Side-chain recognition between a nanobody and a Streptomyces STAS domain

The target was a STAS domain-containing protein from Streptomyces, possibly a single domain of it. Its site consisted mainly of helices and adjoining loops, offering nonpolar side chains, accessible backbone groups and a few charges.

Target sequence: MTVDPRRSSPTTAPVRIAEADGHHAVLTFSGDLDAPALRVLEEILLDHRLREPTAWTLDMTGLRHIDLACAYALLRAVTETPEREIAITVRGARPAVHRTLRHAGVDTVATFEH

Starting nanobody sequence: DVQLVESGGGVVQPGGSLRLSCVASGYTGPIFIAGWYRQAPGKEREKVAHIFSNGRTRYADSAKGRFTISRDESKNTVYLQMNSLRPEDTAAYYCRAFYEELMESYWGQGTLVTVSS

Here is the predicted structure of the unmutated complex.
């Protein structure tokens, strides 16, 4: 069993920082956030560009699936930031994703939009 | 199995205070997130206040400045101190706890708060 690196999509990350300034960050989610994506997600959530903004928008319009471990990692990153409260907006989460995020407790820190 | 039992609800006049308690039992591991939700008649359940394992707190706008969440880990108890109560605070108040090791959250049965003018 072999994996062809050229058939994978190495330039397409399941999560990326689309915008970041000193006030607001936008993270774009796509595809599936499950066990293979967890380390990439955790690495992006430690990116220095996310340390200053007090508002994050999580654009989940392209996200098909998220498991509880990834939802928990997201929640953990938000709750362990500096003393400033980060205002989180989740945009475009489809119903199954929304249910998983709520089950993990992301609703404790986030407002959900369409 | 995990059980959350709320108490401290009741009837108070506007401007009064109540202290809600939520006692957790059935699992000895740490609570990652604990908090309070409320549901007024004819409305959806809404978040009120949460306390995280690192001690940080978050409040809904309607609760800021009037309500204080705290916990006593030695008693497995989460508190909501509610001051300056108003008729719009009338609701059933529910405790919720999320346990990281179980990857699960649990709800209490609720305690009624009535603020009558």
């Amino acid at each position: 069993m072999t994996v062809d690196p050229r058939r994978s999509s190495p330039t397409t990350a399941p999560v990326r920082i689309a915008e970041a300034d000193g006030h607001h960050a936008v993270l774009t989610f796509s595809g599936d956030l499950d066990a293979p994506a967890l380390r990439v997600l955790e690495e992006i959530l430690l990116d220095h560009r996310l340390r200053e903004p007090t508002a994050w928008t999580l654009d989940m319009t392209g996200l098909r699936h998220i498991d509880l471990a990834c939802a928990y990692a997201l929640l953990r990153a938000v709750t362990e930031t500096p003393e400033r409260e980060i205002a989180i907006t989740v945009r475009g989460a489809r119903p199954a994703v929304h249910r998983t995020l709520r089950h993990a407790g992301v609703d404790t820190v986030a407002t959900f939009e369409h | 199995d995990v059980q959350l039992v709320e108490s401290g609800g009741g009837v108070v006049q506007p401007g009064g205070s109540l202290r809600l308690s939520c006692v957790a039992s059935g699992y000895t591991g740490p609570i990652f997130i604990a908090g309070w939700y409320r549901q007024a008649p004819g409305k959806e359940r809404e978040k009120v206040a949460h306390i995280f394992s690192n001690g940080r707190t978050r409040y809904a706008d309607s609760a800021k400045g009037r309500f204080t969440i705290s916990r006593d880990e030695s008693k497995n108890t989460v508190y909501l101190q509610m001051n300056s109560l108003r008729p719009e605070d009338t609701a059933a108040y529910y405790c919720r706890a999320f346990y990281e090791e179980l990857m699960e959250s649990y709800w209490g049965q609720g305690t009624l708060v009535t603020v009558s003018s």

Numbering runs sequentially along each chain and follows no antibody convention. All structures were computed, and every verdict on binding came from a prediction about the interface rather than a measurement.

In the starting binder, F32 and I33 of CDR1 lay against target L75, with F32 also meeting Y72. CDR2 addressed the target between T79 and I86, as well as T108 and V109, while CDR3 reached L68, Y72, R76 and the stretch from R102 to D107. The binder's framework residues Y37 and K47 added hydrogen bonds. This design was the first running best.

Trial 1. F52M left the binder's predicted hold on the target far looser than that of the running best. In CDR2, F52 had rested on target T79 and V109; with methionine, the binder could not be placed reliably. A flexible chain may have been a poor substitute for a flat, rigid ring, and the starting design stayed.

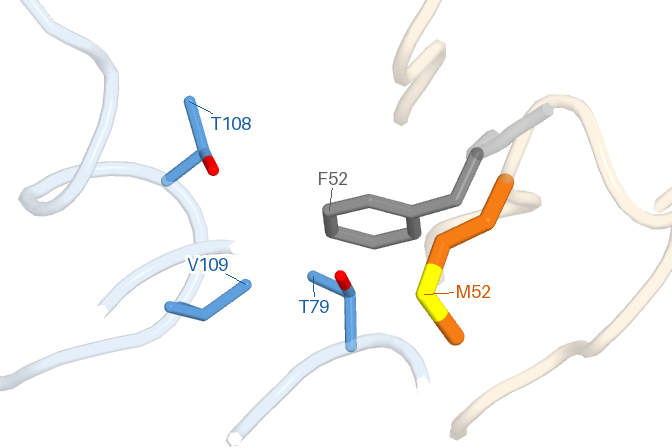
F52M beside target T79, T108 and V109, with the old side chain gray, the new one orange and target residues blue. These views use one predicted model apiece and draw its polar contacts as dashes; only those that persist from model to model count as bonds in the text.

Trial 2. There was reason to expect that F32S made binding weaker. The CDR1 phenylalanine had covered target Y72 and L75, whereas serine only grazed Y72. Binder R56 gained a hydrogen bond to the backbone of target T79, but this apparently did not repay the lost nonpolar contact.

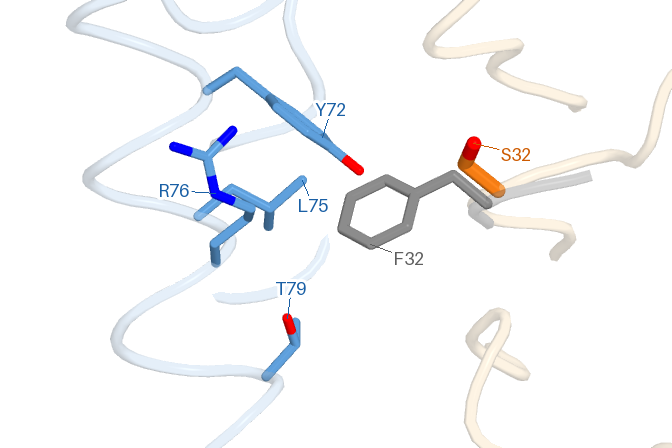
F32S with target Y72, L75, R76 and T79.

Trial 3. The F32M variant was one to drop, predicted to bind the target worse. Methionine preserved the contact with target Y72 but lost that with L75. Together with the serine result, this suggested that the position benefited from an aromatic ring, beyond nonpolar character alone.

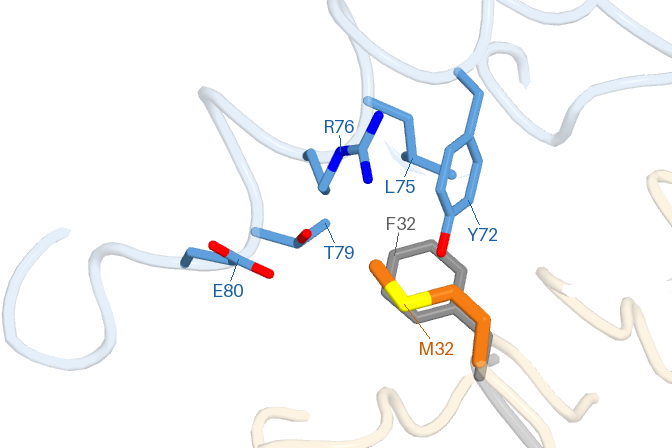
F32M with target Y72, L75, R76, T79 and E80.

Trial 4. The E104L change was computed to be roughly neutral for binding. In CDR3, E104 had only brushed target H103, and leucine found no lasting partner, although binder K47 came to lie against target T108. Little seemed to depend on the glutamate in this design, and the replacement was not kept.

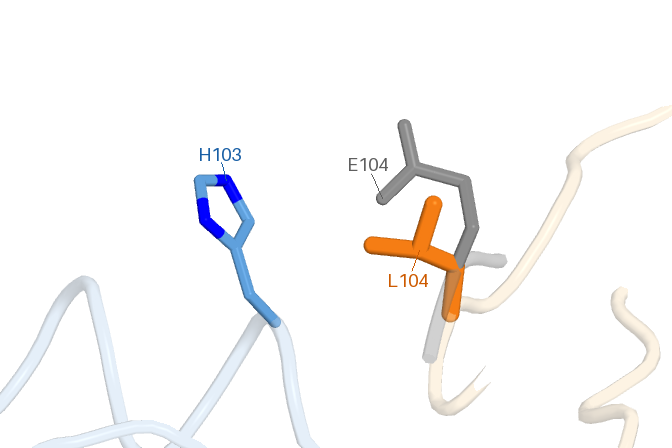
E104L near target H103.

Trial 5. The E101G variant of the binder gained predicted affinity and became the running best. Neither glutamate nor glycine at this CDR3 position made steady contact with the target, and neighbouring E100 lost its salt bridge to target R76. The contacts did not explain the gain, though glycine may have let the loop bend more easily.

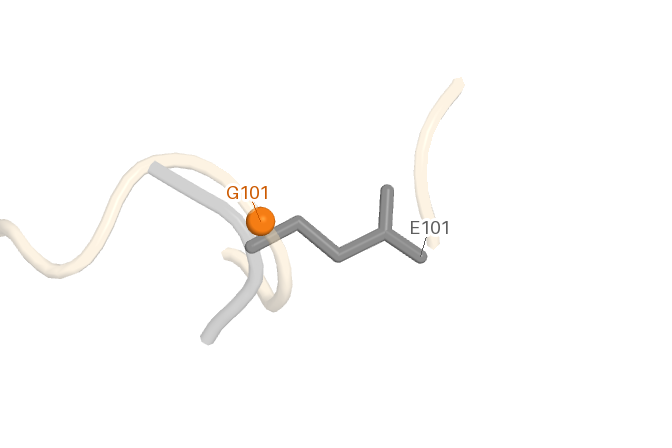
E101G, with the old binder laid onto the new pose and no target residue close enough to be drawn.

Trial 6. R56K+R96K left the modelled hold on the target much looser, and the pair was rejected. In CDR2, R56 had hydrogen-bonded to the backbone of target T81 and R84 and leaned on P82. In CDR3, R96 had formed a salt bridge with target D107, near the like charge of R102. The lysines kept both positive charges, yet no dependable binding arrangement emerged. Arginine's reach or forked tip probably mattered, but this trial could not say at which position.

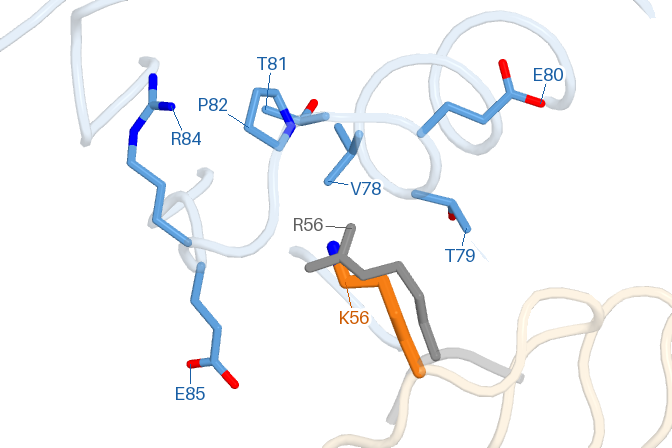
R56K, one of the paired replacements, with target T79, T81, P82 and R84 among the residues drawn.

Trial 7. R58I was expected to make binding far weaker. This CDR2 arginine had lain across target E85 and V109 and donated a hydrogen bond to the backbone of I86; isoleucine retained only V109. Elsewhere, binder F32 traded target Y72 for R76, and binder E100 regained its salt bridge to R76. A short, branched hydrocarbon seemed unable to replace a long chain with a polar end.

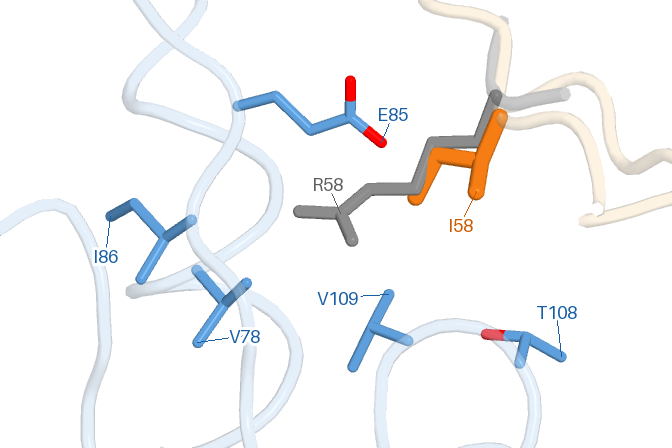
R58I with target V78, E85, I86, T108 and V109.

Trial 8. The R58Y variant was dropped, with much worse predicted binding. Tyrosine met target E85 but gave up both V109 and the backbone bond to I86. A hydrogen bond gained between binder Y37 and target D107 did not compensate. Bulk and a hydroxyl apparently could not reproduce arginine's geometry.

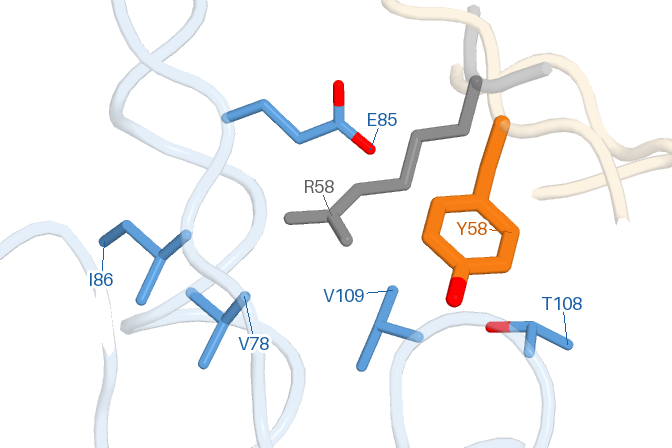
R58Y with target V78, E85, I86, T108 and V109.

Trial 9. The I33T+R58L change hurt predicted binding severely. Binder I33 had lightly touched target L75, A104, G105 and T108, while binder R58 had engaged E85, I86 and V109. The variant had no trustworthy placement on the target. Leucine's lack of a side-chain hydrogen-bond donor fitted the earlier losses at position 58, but the effect of a polar threonine in CDR1 could not be separated from it.

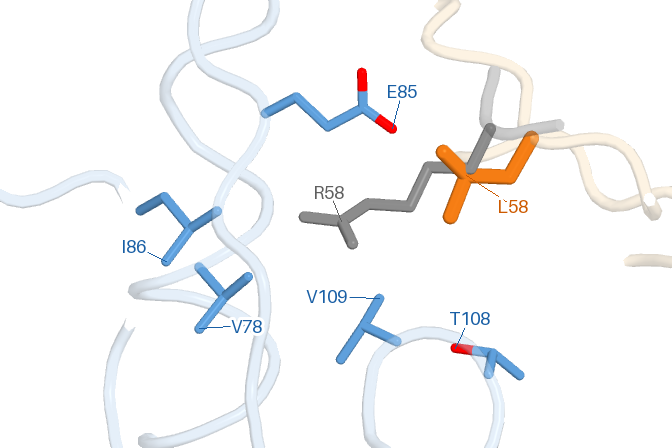
R58L, one of the paired replacements, with target V78, E85, I86, T108 and V109.

Trial 10. The R58N variant lost predicted affinity, though less than the earlier variants at this position. Asparagine exchanged arginine's contacts for a hydrogen bond to the backbone of target T108. Binder F32 and E100 picked up target R76, binder Y37 bonded to D107, and binder R56 lost its bond to T81. Keeping some link to the target backbone may have softened the loss, but arginine stayed.

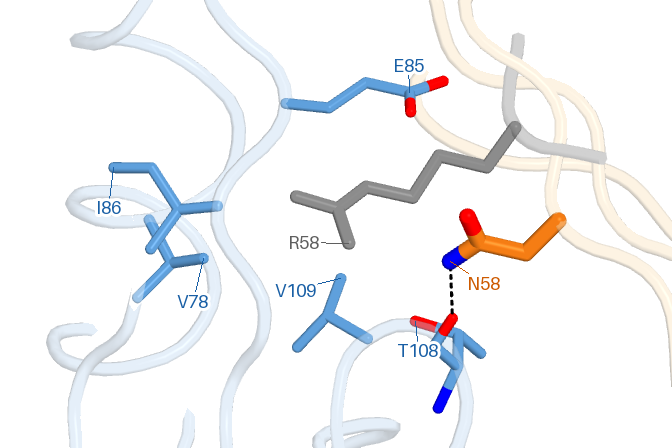
R58N with target V78, E85, I86, T108 and V109.

Trial 11. E104A left the computed hold looser than that of the running best. In the design carrying G101, binder E104 sat against target H103; alanine lost this contact and merely skimmed Y72, while binder E100 recovered its salt bridge to target R76. Since leucine had been tolerated, side-chain size may have mattered more than charge, although that trial had used a different parent design.

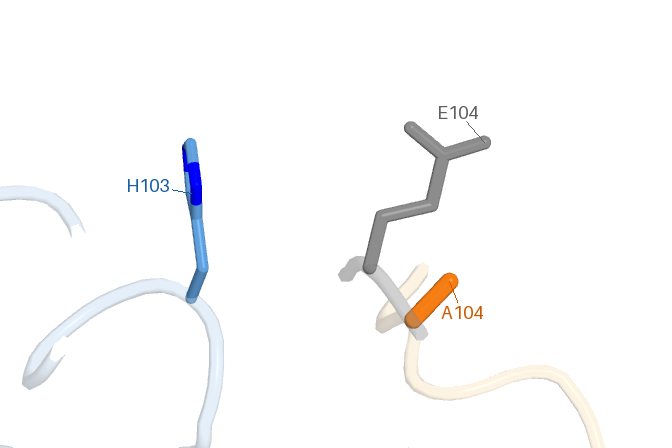
E104A near target H103.

Trial 12. There was reason to expect that R56K alone made binding neither appreciably stronger nor weaker. Lysine replaced arginine's contacts with target T81, P82 and R84 by a hydrogen bond to the P82 backbone, so this loop seemed to accept either long donor. The running best kept arginine. By inference, the large loss in trial 6 arose from R96K, alone or in combination with R56K.

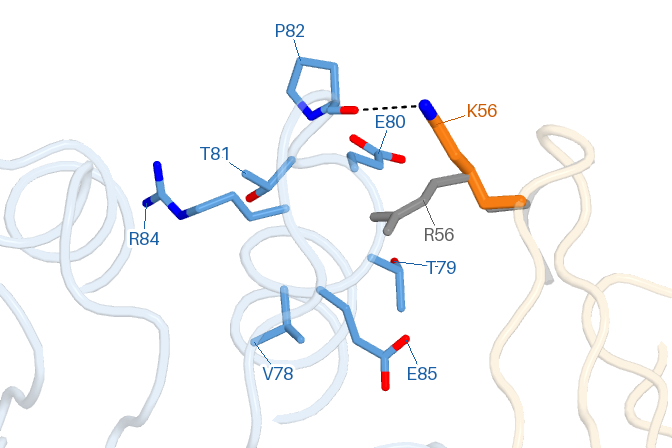
R56K with target T79, T81, P82 and R84 among the residues drawn.

Trial 13. The F98R variant was discarded, being predicted to bind far worse. The CDR3 ring had been seated on target A104, G105 and T108, and with arginine the model reached no convincing complex. These small, uncharged residues probably suited a flat nonpolar partner and offered little to offset the burial of a charge.

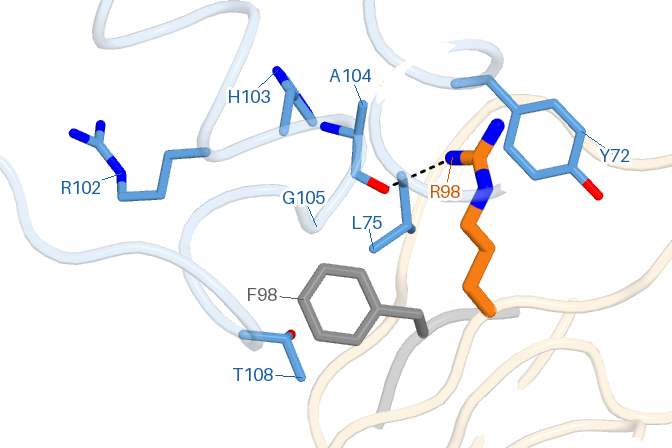
F98R with target H103, A104, G105 and T108 among the residues drawn.

Trial 14. The F52Y change helped predicted binding and joined E101G in the running best. Phenylalanine had contacted target T79 and V109; tyrosine stayed against T79 and formed a hydrogen bond with T108. The likely advantage was that it preserved the ring that methionine had lacked while bringing a hydroxyl to a nearby polar partner.

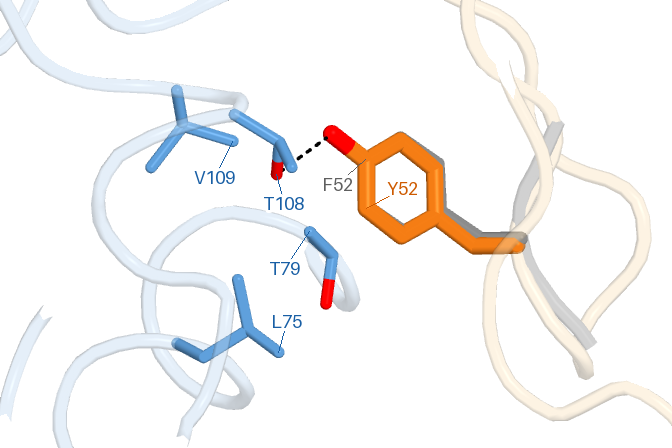
F52Y with target L75, T79, T108 and V109.

Trial 15. The I33L+M103I variant gained modelled affinity, and both replacements were carried forward. In CDR1, leucine settled against target G105, where isoleucine had made only glancing contact. In CDR3, I103 kept methionine's contact with target L68 and added H103. Binder F98 also gained contact with target A104, while binder R58 lost a salt bridge to E85. A closer nonpolar fit was a plausible cause, but neither replacement could be credited alone.

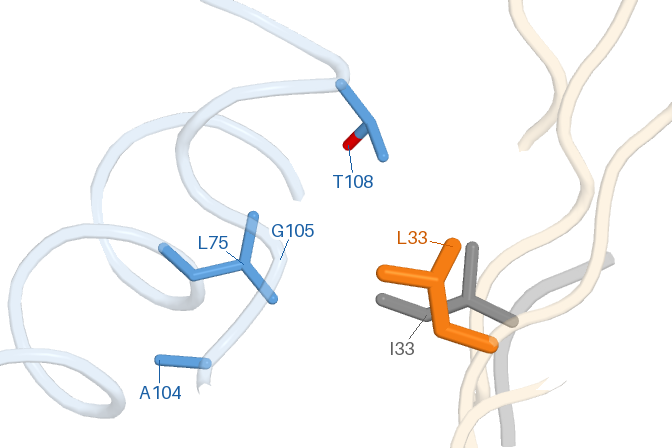
I33L, one of the paired replacements, with target L75, A104, G105 and T108.

Trial 16. L33F left the predicted hold on the target far looser, and leucine was retained. The ring touched target T108 as well as G105, but its neighbours shifted: binder K47 lost target T108, Y52 lost V109, and F98 lost G105. New contacts, from binder Y52 to target T108 and from R96 to the R102 backbone, did not make up for this. The larger side chain probably crowded an already occupied patch.

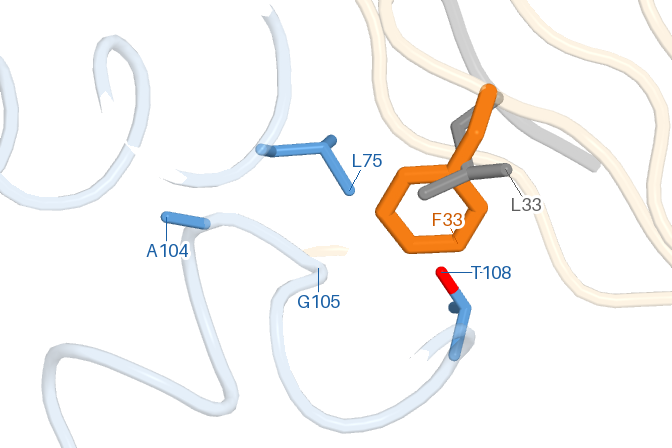
L33F with target L75, A104, G105 and T108.

The best design overall was that of trial 15, carrying I33L+F52Y+E101G+M103I. It was predicted to bind far better than the start, and its interface was modelled with confidence.

Final nanobody sequence: DVQLVESGGGVVQPGGSLRLSCVASGYTGPIFLAGWYRQAPGKEREKVAHIYSNGRTRYADSAKGRFTISRDESKNTVYLQMNSLRPEDTAAYYCRAFYEGLIESYWGQGTLVTVSS

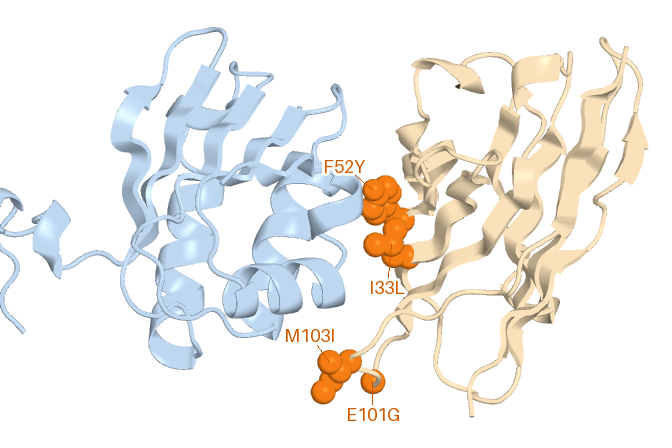
The whole final complex, with the target pale blue, the binder pale orange and side chains that differ from the start as orange spheres.

Taken together, the predictions favored a binder that covered the target's uncharged surfaces with well-fitted rings and aliphatic chains: F32 on target Y72, F98 on H103, A104, G105 and T108, and Y52 on T79 and V109 with a hydrogen bond to T108. Binder L33 and I103 were favored as a pair, and glycine was preferred to glutamate at 101 without any steady contact.

Around this core, the predictions favored long hydrogen-bond donors: arginine at binder position 58 for the backbone of target I86, probably arginine at 96 for D107, and either arginine or lysine at 56 for the loop around P82. Binder K47, H50 and N54 also made contacts but were never varied. The predictions argued against removing the rings at 32 and 52, putting arginine at 98, replacing R58, trimming position 104 to alanine, or enlarging position 33 to phenylalanine.